User: The target is ubiquitin-related modifier 1 homolog, from Ecdysozoa.

Target sequence: MCDISLEFAGGAELLFESRKKQSVSLPPQDRPWTIDLLVKWLAKNLLKGNPEMFIHADGSGVRPGILVLINEIDWELLGGKDYRIQNNDSILFVSTLHGG

Starting binder: MSEEEREERERRERREALEALLRAIRLARRVARNPKLRPVLREIREFLKEFSRDAIKVLKEEGEEAREAYERMREGEARLNEIASLVAEAERQ

The predicted pose of the binder on its target:
């Protein structure tokens, strides 16, 4: 069972029905949940609108300009897309490219 | 202060916090990949984590909590600039 908290800021929440925070129970699967798999799951199941605003056009991780913070730590310091998600992780996505 | 002035100030503060967060994250990445900074790594990373936490609060919270986080972020900018200079100097060697 993998329960996590998802948060969005900097305009990223607009891709997720303007929900700034939500709890998610990730479906059980045979392999570990990684950030890469989470991002694909979010794009398929929760994202509204054009997936290219959130994921890379080739499906390989988040679009440039989106920061990923895992328990307040930049994901690049923790293995990036290959980070293995733990129960009760708090994952924040911040968009940095949408000026008003 | 009118409601319009409050909203404009809050938008400005969020924009500043986003820029500050980016600076702190990029510095943390640069520190992590420079072995000459290893002796001070823990202190720098802890500051950057706390600075980033305040910037994130400005982006996520409202009212007094966001205001207090913004003021702490502003107080920390001088130290952030000092760390940026230290990192740049280490990279030149």
């Amino acid at each position: 069972m993998c329960d996590i908290s998802l948060e969005f800021a900097g305009g990223a929440e607009l891709l997720f029905e303007s929900r700034k925070k939500q709890s998610v129970s990730l479906p059980p699967q045979d392999r570990p949940w990684t950030i890469d798999l989470l991002v694909k799951w979010l794009a398929k199941n929760l994202l509204k609108g054009n997936p290219e605003m959130f994921i890379h056009a080739d499906g390989s991780g988040v679009r440039p300009g989106i920061l990923v913070l895992i328990n307040e730590i930049d994901w690049e310091l923790l293995g990036g897309k290959d980070y293995r998600i733990q129960n009760n992780d708090s994952i924040l996505f911040v968009s940095t490219l949408h000026g008003g | 202060m009118s409601e319009e002035e409050r909203e404009e100030r809050e938008r400005r503060e969020r924009r500043e916090a986003l820029e500050a967060l980016l600076r702190a994250i990029r510095l943390a990445r640069r520190v992590a990949r420079n072995p000459k900074l290893r002796p001070v790594l823990r202190e720098i990373r802890e500051f950057l984590k706390e600075f980033s936490r305040d910037a994130i609060k400005v982006l996520k919270e409202e009212g007094e909590e966001a205001r207090e986080a913004y003021e702490r972020m502003r107080e920390g900018e001088a130290r952030l600039n000092e760390i940026a200079s230290l990192v740049a100097e280490a990279e030149r060697q």

All structures and binding effects here are predicted from computer models, not measured.

In the binder's first helix, L18 rests on target T96, and R29 forms salt bridges with target D74 and E76. Which direction does predicted binding move with L18M and R29P?

Advisor: Sharply downward, with no reliable placement of the binder. Proline removes the positive charge and tends to break helices, so it is the likelier cause, though L18M may contribute. The starting design remains the running best.

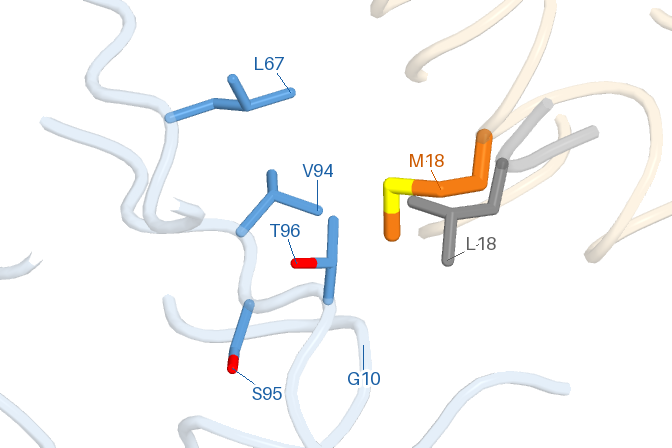
L18M beside target L67, V94 and T96, with the old side chain gray, the new one orange and target residues blue. Dashes in these pictures mark polar contacts in a single prediction; the discussion ignores those that don't recur across predictions.

User: In the second helix, binder R53 pairs with target E72, and binder K60 with target E7. Do R53Q and K60G leave the target bound more firmly in the model?

Advisor: No, less firmly. Q53 hydrogen-bonds to target E72, while G60 loses touch. Binder R33 gains a salt bridge with target E76, apparently too little to replace those lost.

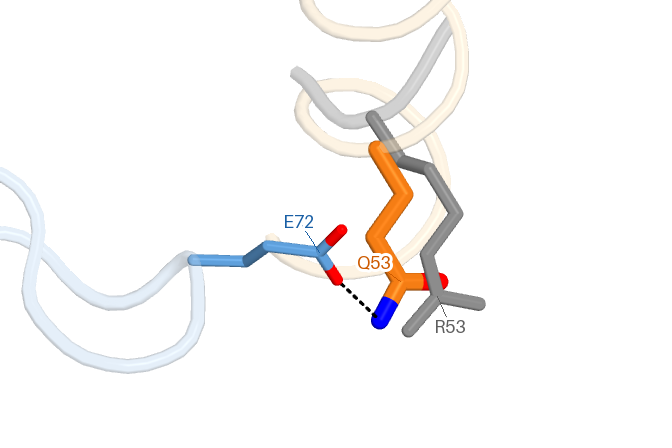
R53Q beside target E72.

User: Binder K49, also in the second helix, only grazes target E72. What is the expected outcome of K49Q with K60V, which gives up the bridge to target E7?

Advisor: Probably improved binding, making this the running best. Q49 hydrogen-bonds to the backbone of target N71 and lies against E72 and I73. V60 nestles against target E7 and K21, and binder L59 reaches target A9. A closer fit along the second helix may outweigh contacts lost by the first.

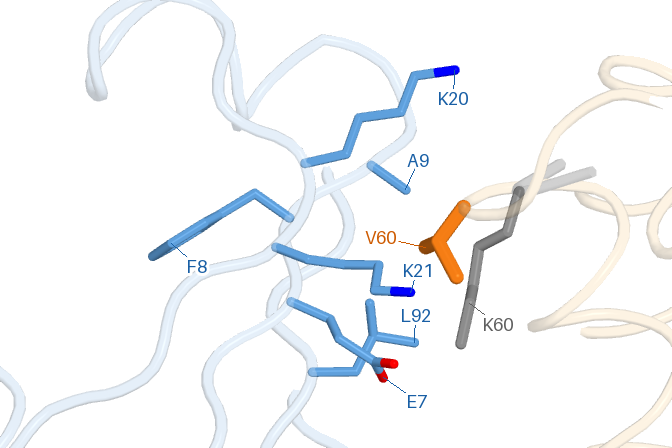
K60V among target E7, A9, K21 and L92.

User: In the first helix, binder R14 now sits near target K20, and binder I25 touches target L69 and D74. How do R14E and I25V alter predicted recognition?

Advisor: Recognition improves, and both carry forward. E14 turns a like-charge encounter into a salt bridge with target K20. The smaller V25 keeps its neighbours and adds target L67. Relieved repulsion and a snugger fit could each help.

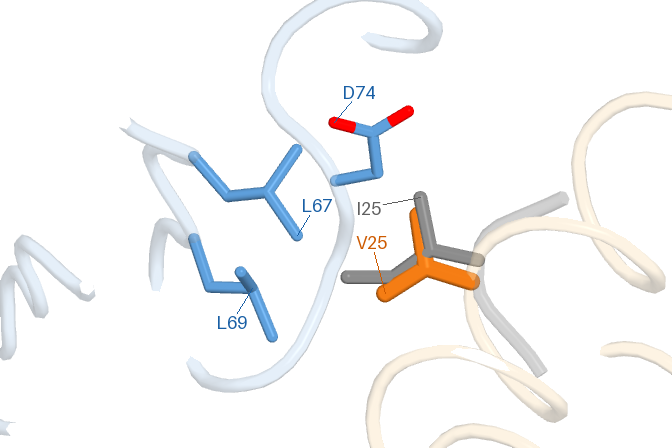
I25V beside target L67, L69 and D74.

User: Binder L18 now just brushes target V94 and S95, while R29 still bridges to target D74 and E76. After L18W and R29K, is the binder predicted to bind more or less avidly?

Advisor: Much less avidly, it seems. W18 lies against target G10, V94 and T96, and K29 keeps both salt bridges, so the contacts don't explain the drop.

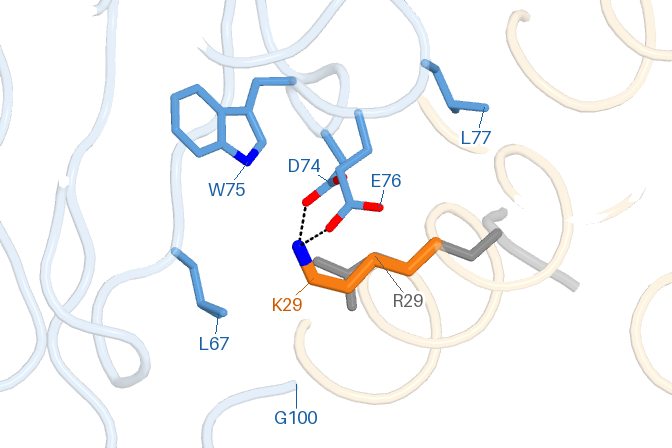
R29K near target D74, E76 and L77.

User: Binder E19, in the first helix, skims target G100, and binder Q49 holds target N71, E72 and I73. Which way does predicted binding move with E19R and Q49R?

Advisor: It stays about flat, so the running best stands. R19 finds no lasting partner. R49 preserves the glutamine's contacts and adds a salt bridge to target E72. That hydrogen bond to the target backbone may matter more than extra charge.

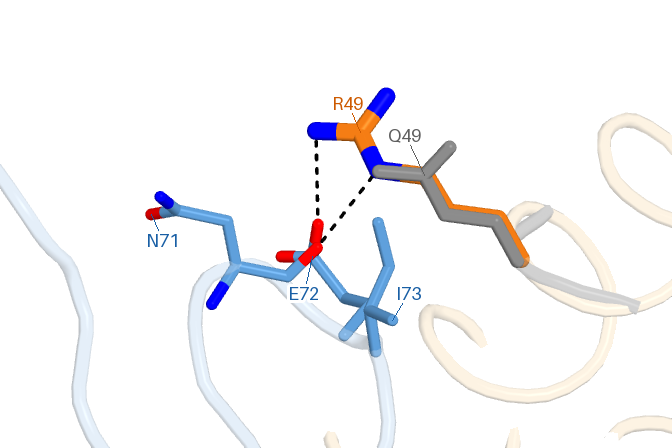
Q49R beside target N71, E72 and I73.

User: Binder R53 pairs with target E72. Further along its helix, L59 touches target A9 and shares a backbone hydrogen bond with target K20. Do R53A and L59F give a firmer predicted grip?

Advisor: No, a far weaker one. A53 still touches target E72 but cannot pair with its charge, and binder Q49 slips off that residue. F59 keeps its contacts and adds target L92. The loosened hold on E72 may be responsible, though the ring could also fit poorly.

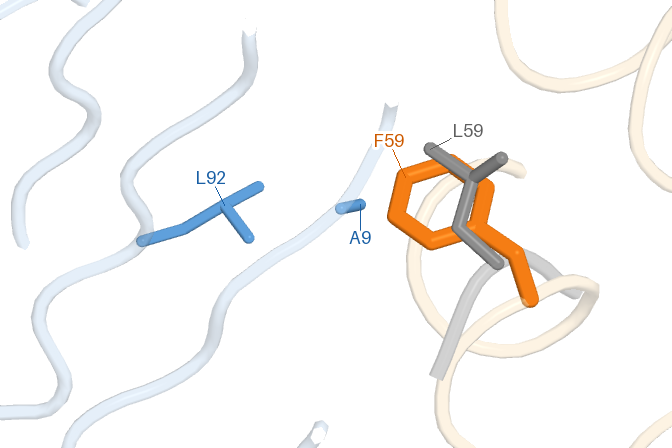
L59F beside target A9 and L92.

User: Binder Q49 bonds to the backbone of target N71, and binder V60 sits against target E7 and K21. What is the expected outcome of Q49K and V60F?

Advisor: Probably greatly diminished binding. K49 keeps only target I73. F60 spreads over target E7, F8, K20 and L92, while binder L59 loses its hold on target A9 and K20. The ring may displace its neighbour, compounding the lost hydrogen bond at 49.

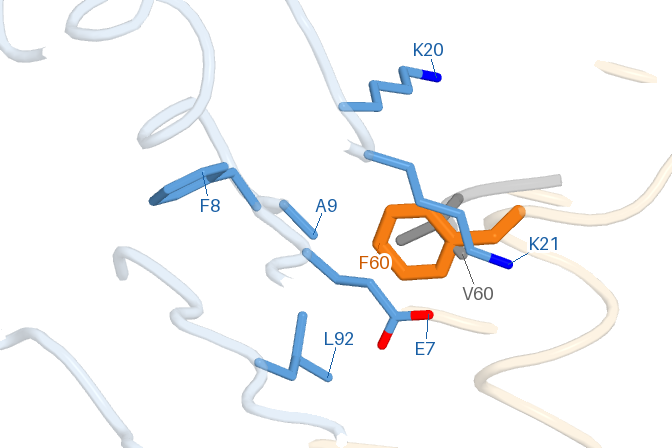
V60F among target E7, F8, K20 and L92.

User: Binder E14 pairs with target K20, and binder A28, also in the first helix, is just within reach of target L77. How do E14T and A28Y alter modelled recognition?

Advisor: It worsens greatly. T14 loses contact, while Y28 meets target I73 and L77. Binder I56 leaves target E72, and binder L59 loses its bond to target K20. Perhaps the tyrosine props the binder away just as a useful salt bridge disappears.

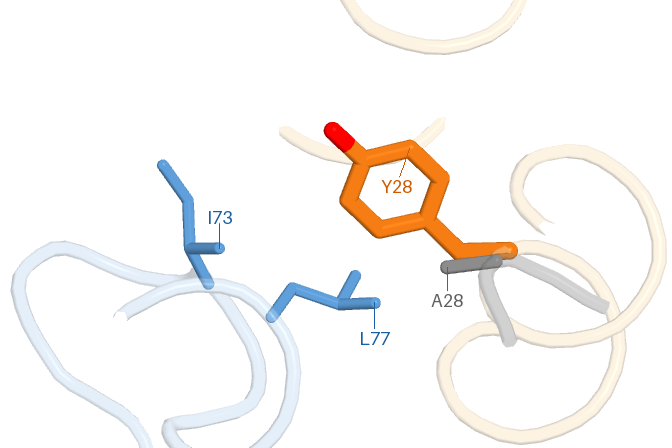
A28Y beside target I73 and L77.

User: Binder R29 bridges to target D74 and E76, and Q49 bonds to target N71. Binder E61, in the loop after the second helix, pairs with target K21. After R29E, Q49N and E61Q, is predicted binding more or less avid?

Advisor: Far less avid. E29 touches target L77 but brings negative charge near D74. The shorter N49 loses contact, and neutral Q61 only grazes target K21. Each substitution removes a polar anchor, so all may contribute.

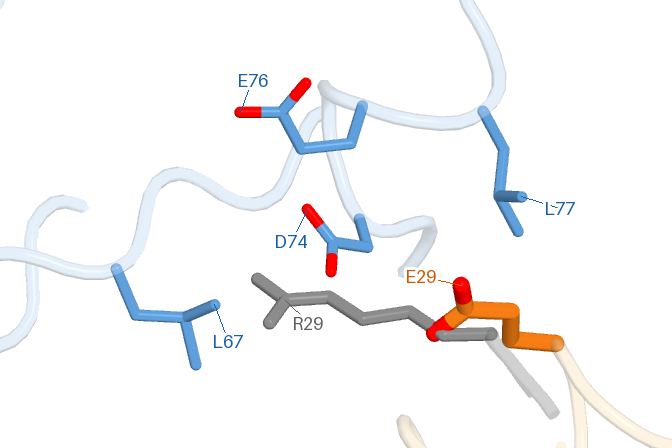
R29E near target D74, E76 and L77.

User: Binder L18 brushes target V94 and S95, L59 holds target A9 and K20, and E61 pairs with target K21. Where does predicted binding go with L18E, L59F and E61R?

Advisor: Steeply downward. E18 only skims target S95 and T96. F59 touches target A9 and V94 but loses the backbone hydrogen bond, and R61 has no stable partner. Losing the links to both target lysines plausibly outweighs a new bridge from binder R33 to target E76.

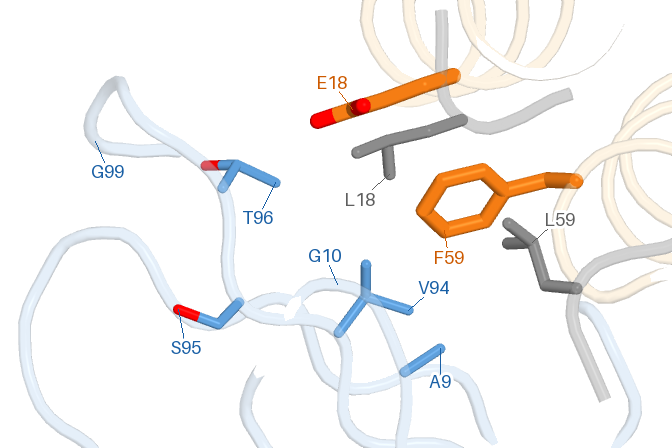
L59F and L18E near target A9, V94, S95 and T96.

User: Binder Q49 engages target N71, E72 and I73, and L59 engages target A9 and K20. Do Q49W and L59Y leave the target more firmly bound in the model?

Advisor: No, much less firmly. W49 covers target E72 and I73 without bonding to N71. Y59 touches target A9 and K20 and hydrogen-bonds to E13, but its backbone bond goes, and binder V60 and E61 no longer lie against target K21. The rings seem to disturb the fit.

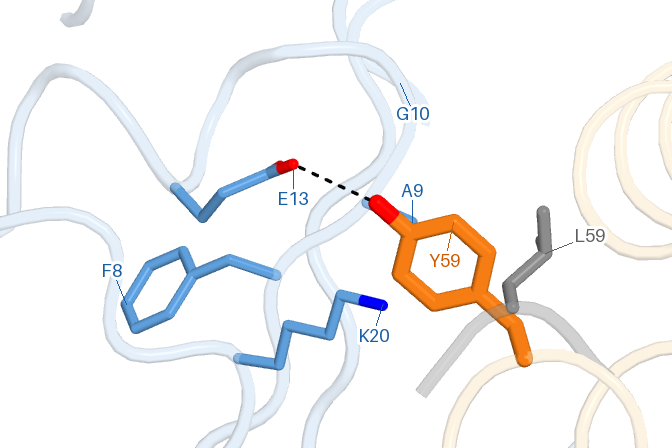
L59Y near target A9, E13 and K20.

User: Binder V25 sits against target L67, L69 and D74, and L59 against target A9. What is the expected outcome of V25Y and L59D?

Advisor: Probably far poorer binding, and no dependable bound structure emerges. Tyrosine may be too large for the valine's site, while aspartate puts charge against a nonpolar patch. Either could suffice.

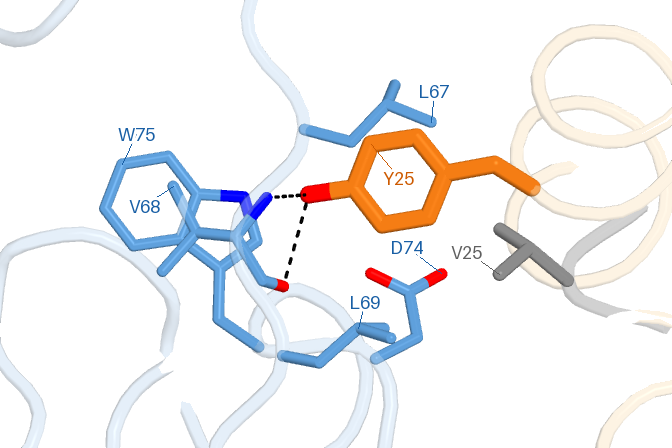
V25Y near target L67, L69 and D74.

User: In the binder's second helix, S52 grazes target E72 and R53 pairs with it, while loop residue E61 pairs with target K21. How do S52F, R53P and E61N alter predicted recognition?

Advisor: Recognition worsens. F52 still only grazes target E72, P53 touches it without a salt bridge, and N61 keeps a hydrogen bond to target K21. Binder Q49 loses its bond to target N71. Lost charge pairs and a proline-strained helix are plausible causes.

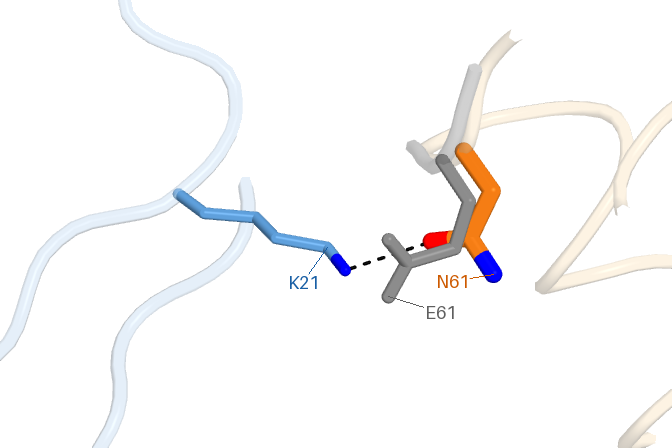
E61N beside target K21.

User: Binder Q49 bonds to target N71, V60 touches target E7 and K21, and A66, in the third helix, makes no regular contact. After Q49K, V60R and A66S, is modelled binding more or less avid?

Advisor: Much less avid, it seems. Neither K49 nor S66 engages the target. R60 bridges to target E7 and E72, but binder R53 and L59 no longer rest on target E72 and A9, respectively. The new charge pairs apparently cannot replace the close fit.

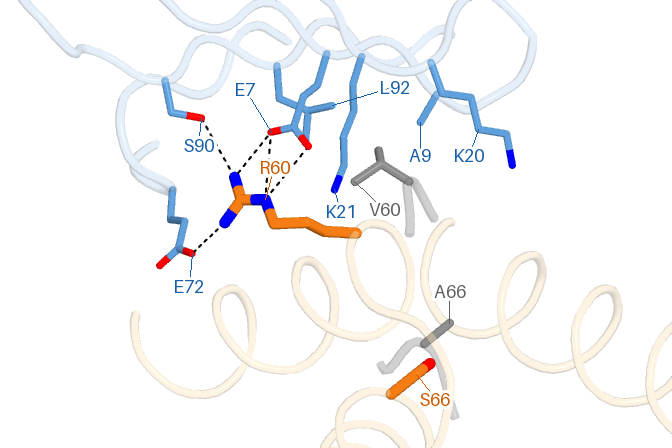
V60R and A66S near target E7, K21 and E72.

User: Binder E19 skims target G100, and R29 bridges to target D74 and E76. Which direction does predicted binding move with E19I and R29L?

Advisor: Far downward, with no trustworthy placement. Leucine cannot pair with the target's acidic residues. Since an earlier design tolerated a change at binder position 19, R29L is the stronger suspect.

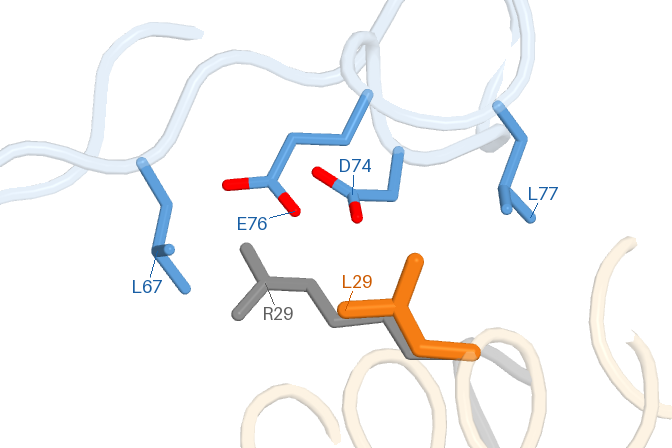
R29L, laid onto the earlier design's pose, near target D74, E76 and L77.

User: Binder R26, in the first helix, and R45 and K57, in the second, have no consistent target partners. Do R26M, R45L and K57R give a firmer predicted hold?

Advisor: Yes, and this becomes the running best. L45 settles against target L77, and R57 forms a salt bridge with target E7, while M26 stays unengaged. The new hydrophobic contact and charge pair probably help, though their shares cannot be separated.

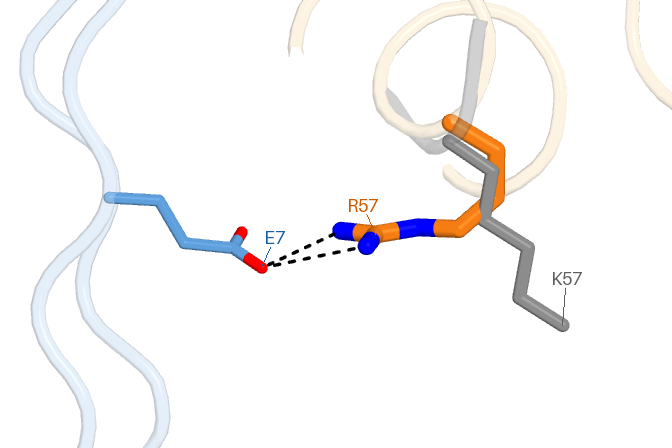
K57R beside target E7.

User: Binder L21, in the first helix, lightly touches target L69, L92 and V94, and binder E61 pairs with target K21. What is the expected outcome of L21I and E61K?

Advisor: Probably much diminished binding. Binder I21 only brushes target L67 and L69. K61 puts positive charge beside target K21, and binder R57 loses its bridge to target E7. Repulsion is the likelier explanation, although the isoleucine may contribute.

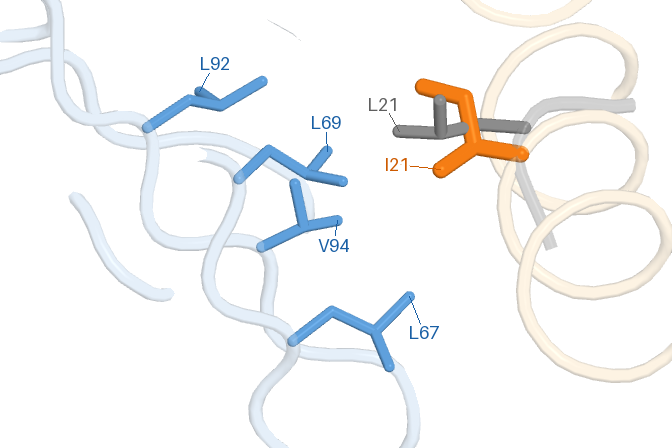
L21I near target L67, L69, L92 and V94.

User: Which design is best overall, and what does this target want from a binder?

Advisor: The best carries R14E, I25V, R26M, R45L, K49Q, K57R and K60V. It has a confidently modelled interface and is predicted to bind far better than the start.

Final binder: MSEEEREERERREEREALEALLRAVMLARRVARNPKLRPVLREILEFLQEFSRDAIRVLVEEGEEAREAYERMREGEARLNEIASLVAEAERQ

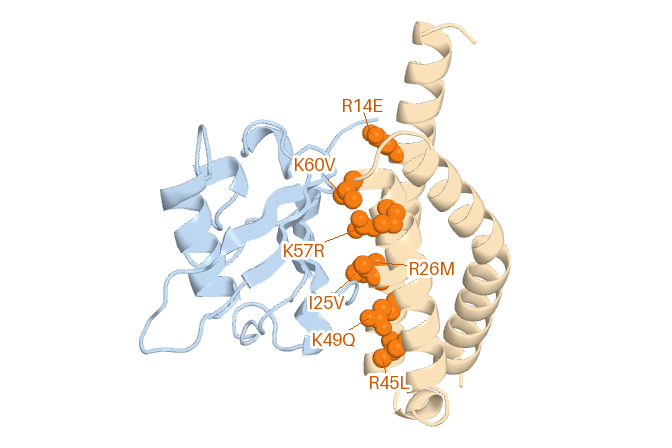
The whole final complex, with the target pale blue, the binder pale orange and side chains that differ from the start as orange spheres.

Because substitutions came in groups, individual preferences are inferences. The predictions favor matched charges: binder arginines at 29, 53 and 57 facing target D74 and E76, E72, and E7, respectively, and binder glutamates at 14 and 61 facing target K20 and K21. At binder 49 they favor glutamine or arginine, both of which hydrogen-bond to the backbone of target N71.

Between those anchors, they favor aliphatic side chains on the binder: V25 on target L67 and L69, L45 on target L77, I56 on target L92, L59 on target A9, and V60 against target E7 and K21. They disfavor like charges near the target's lysines or acidic patch, prolines in the contacting helices, and aromatic rings at binder 18, 25, 28, 49, 59 or 60, which appear only in designs predicted to bind far worse, even when they touch more of the target.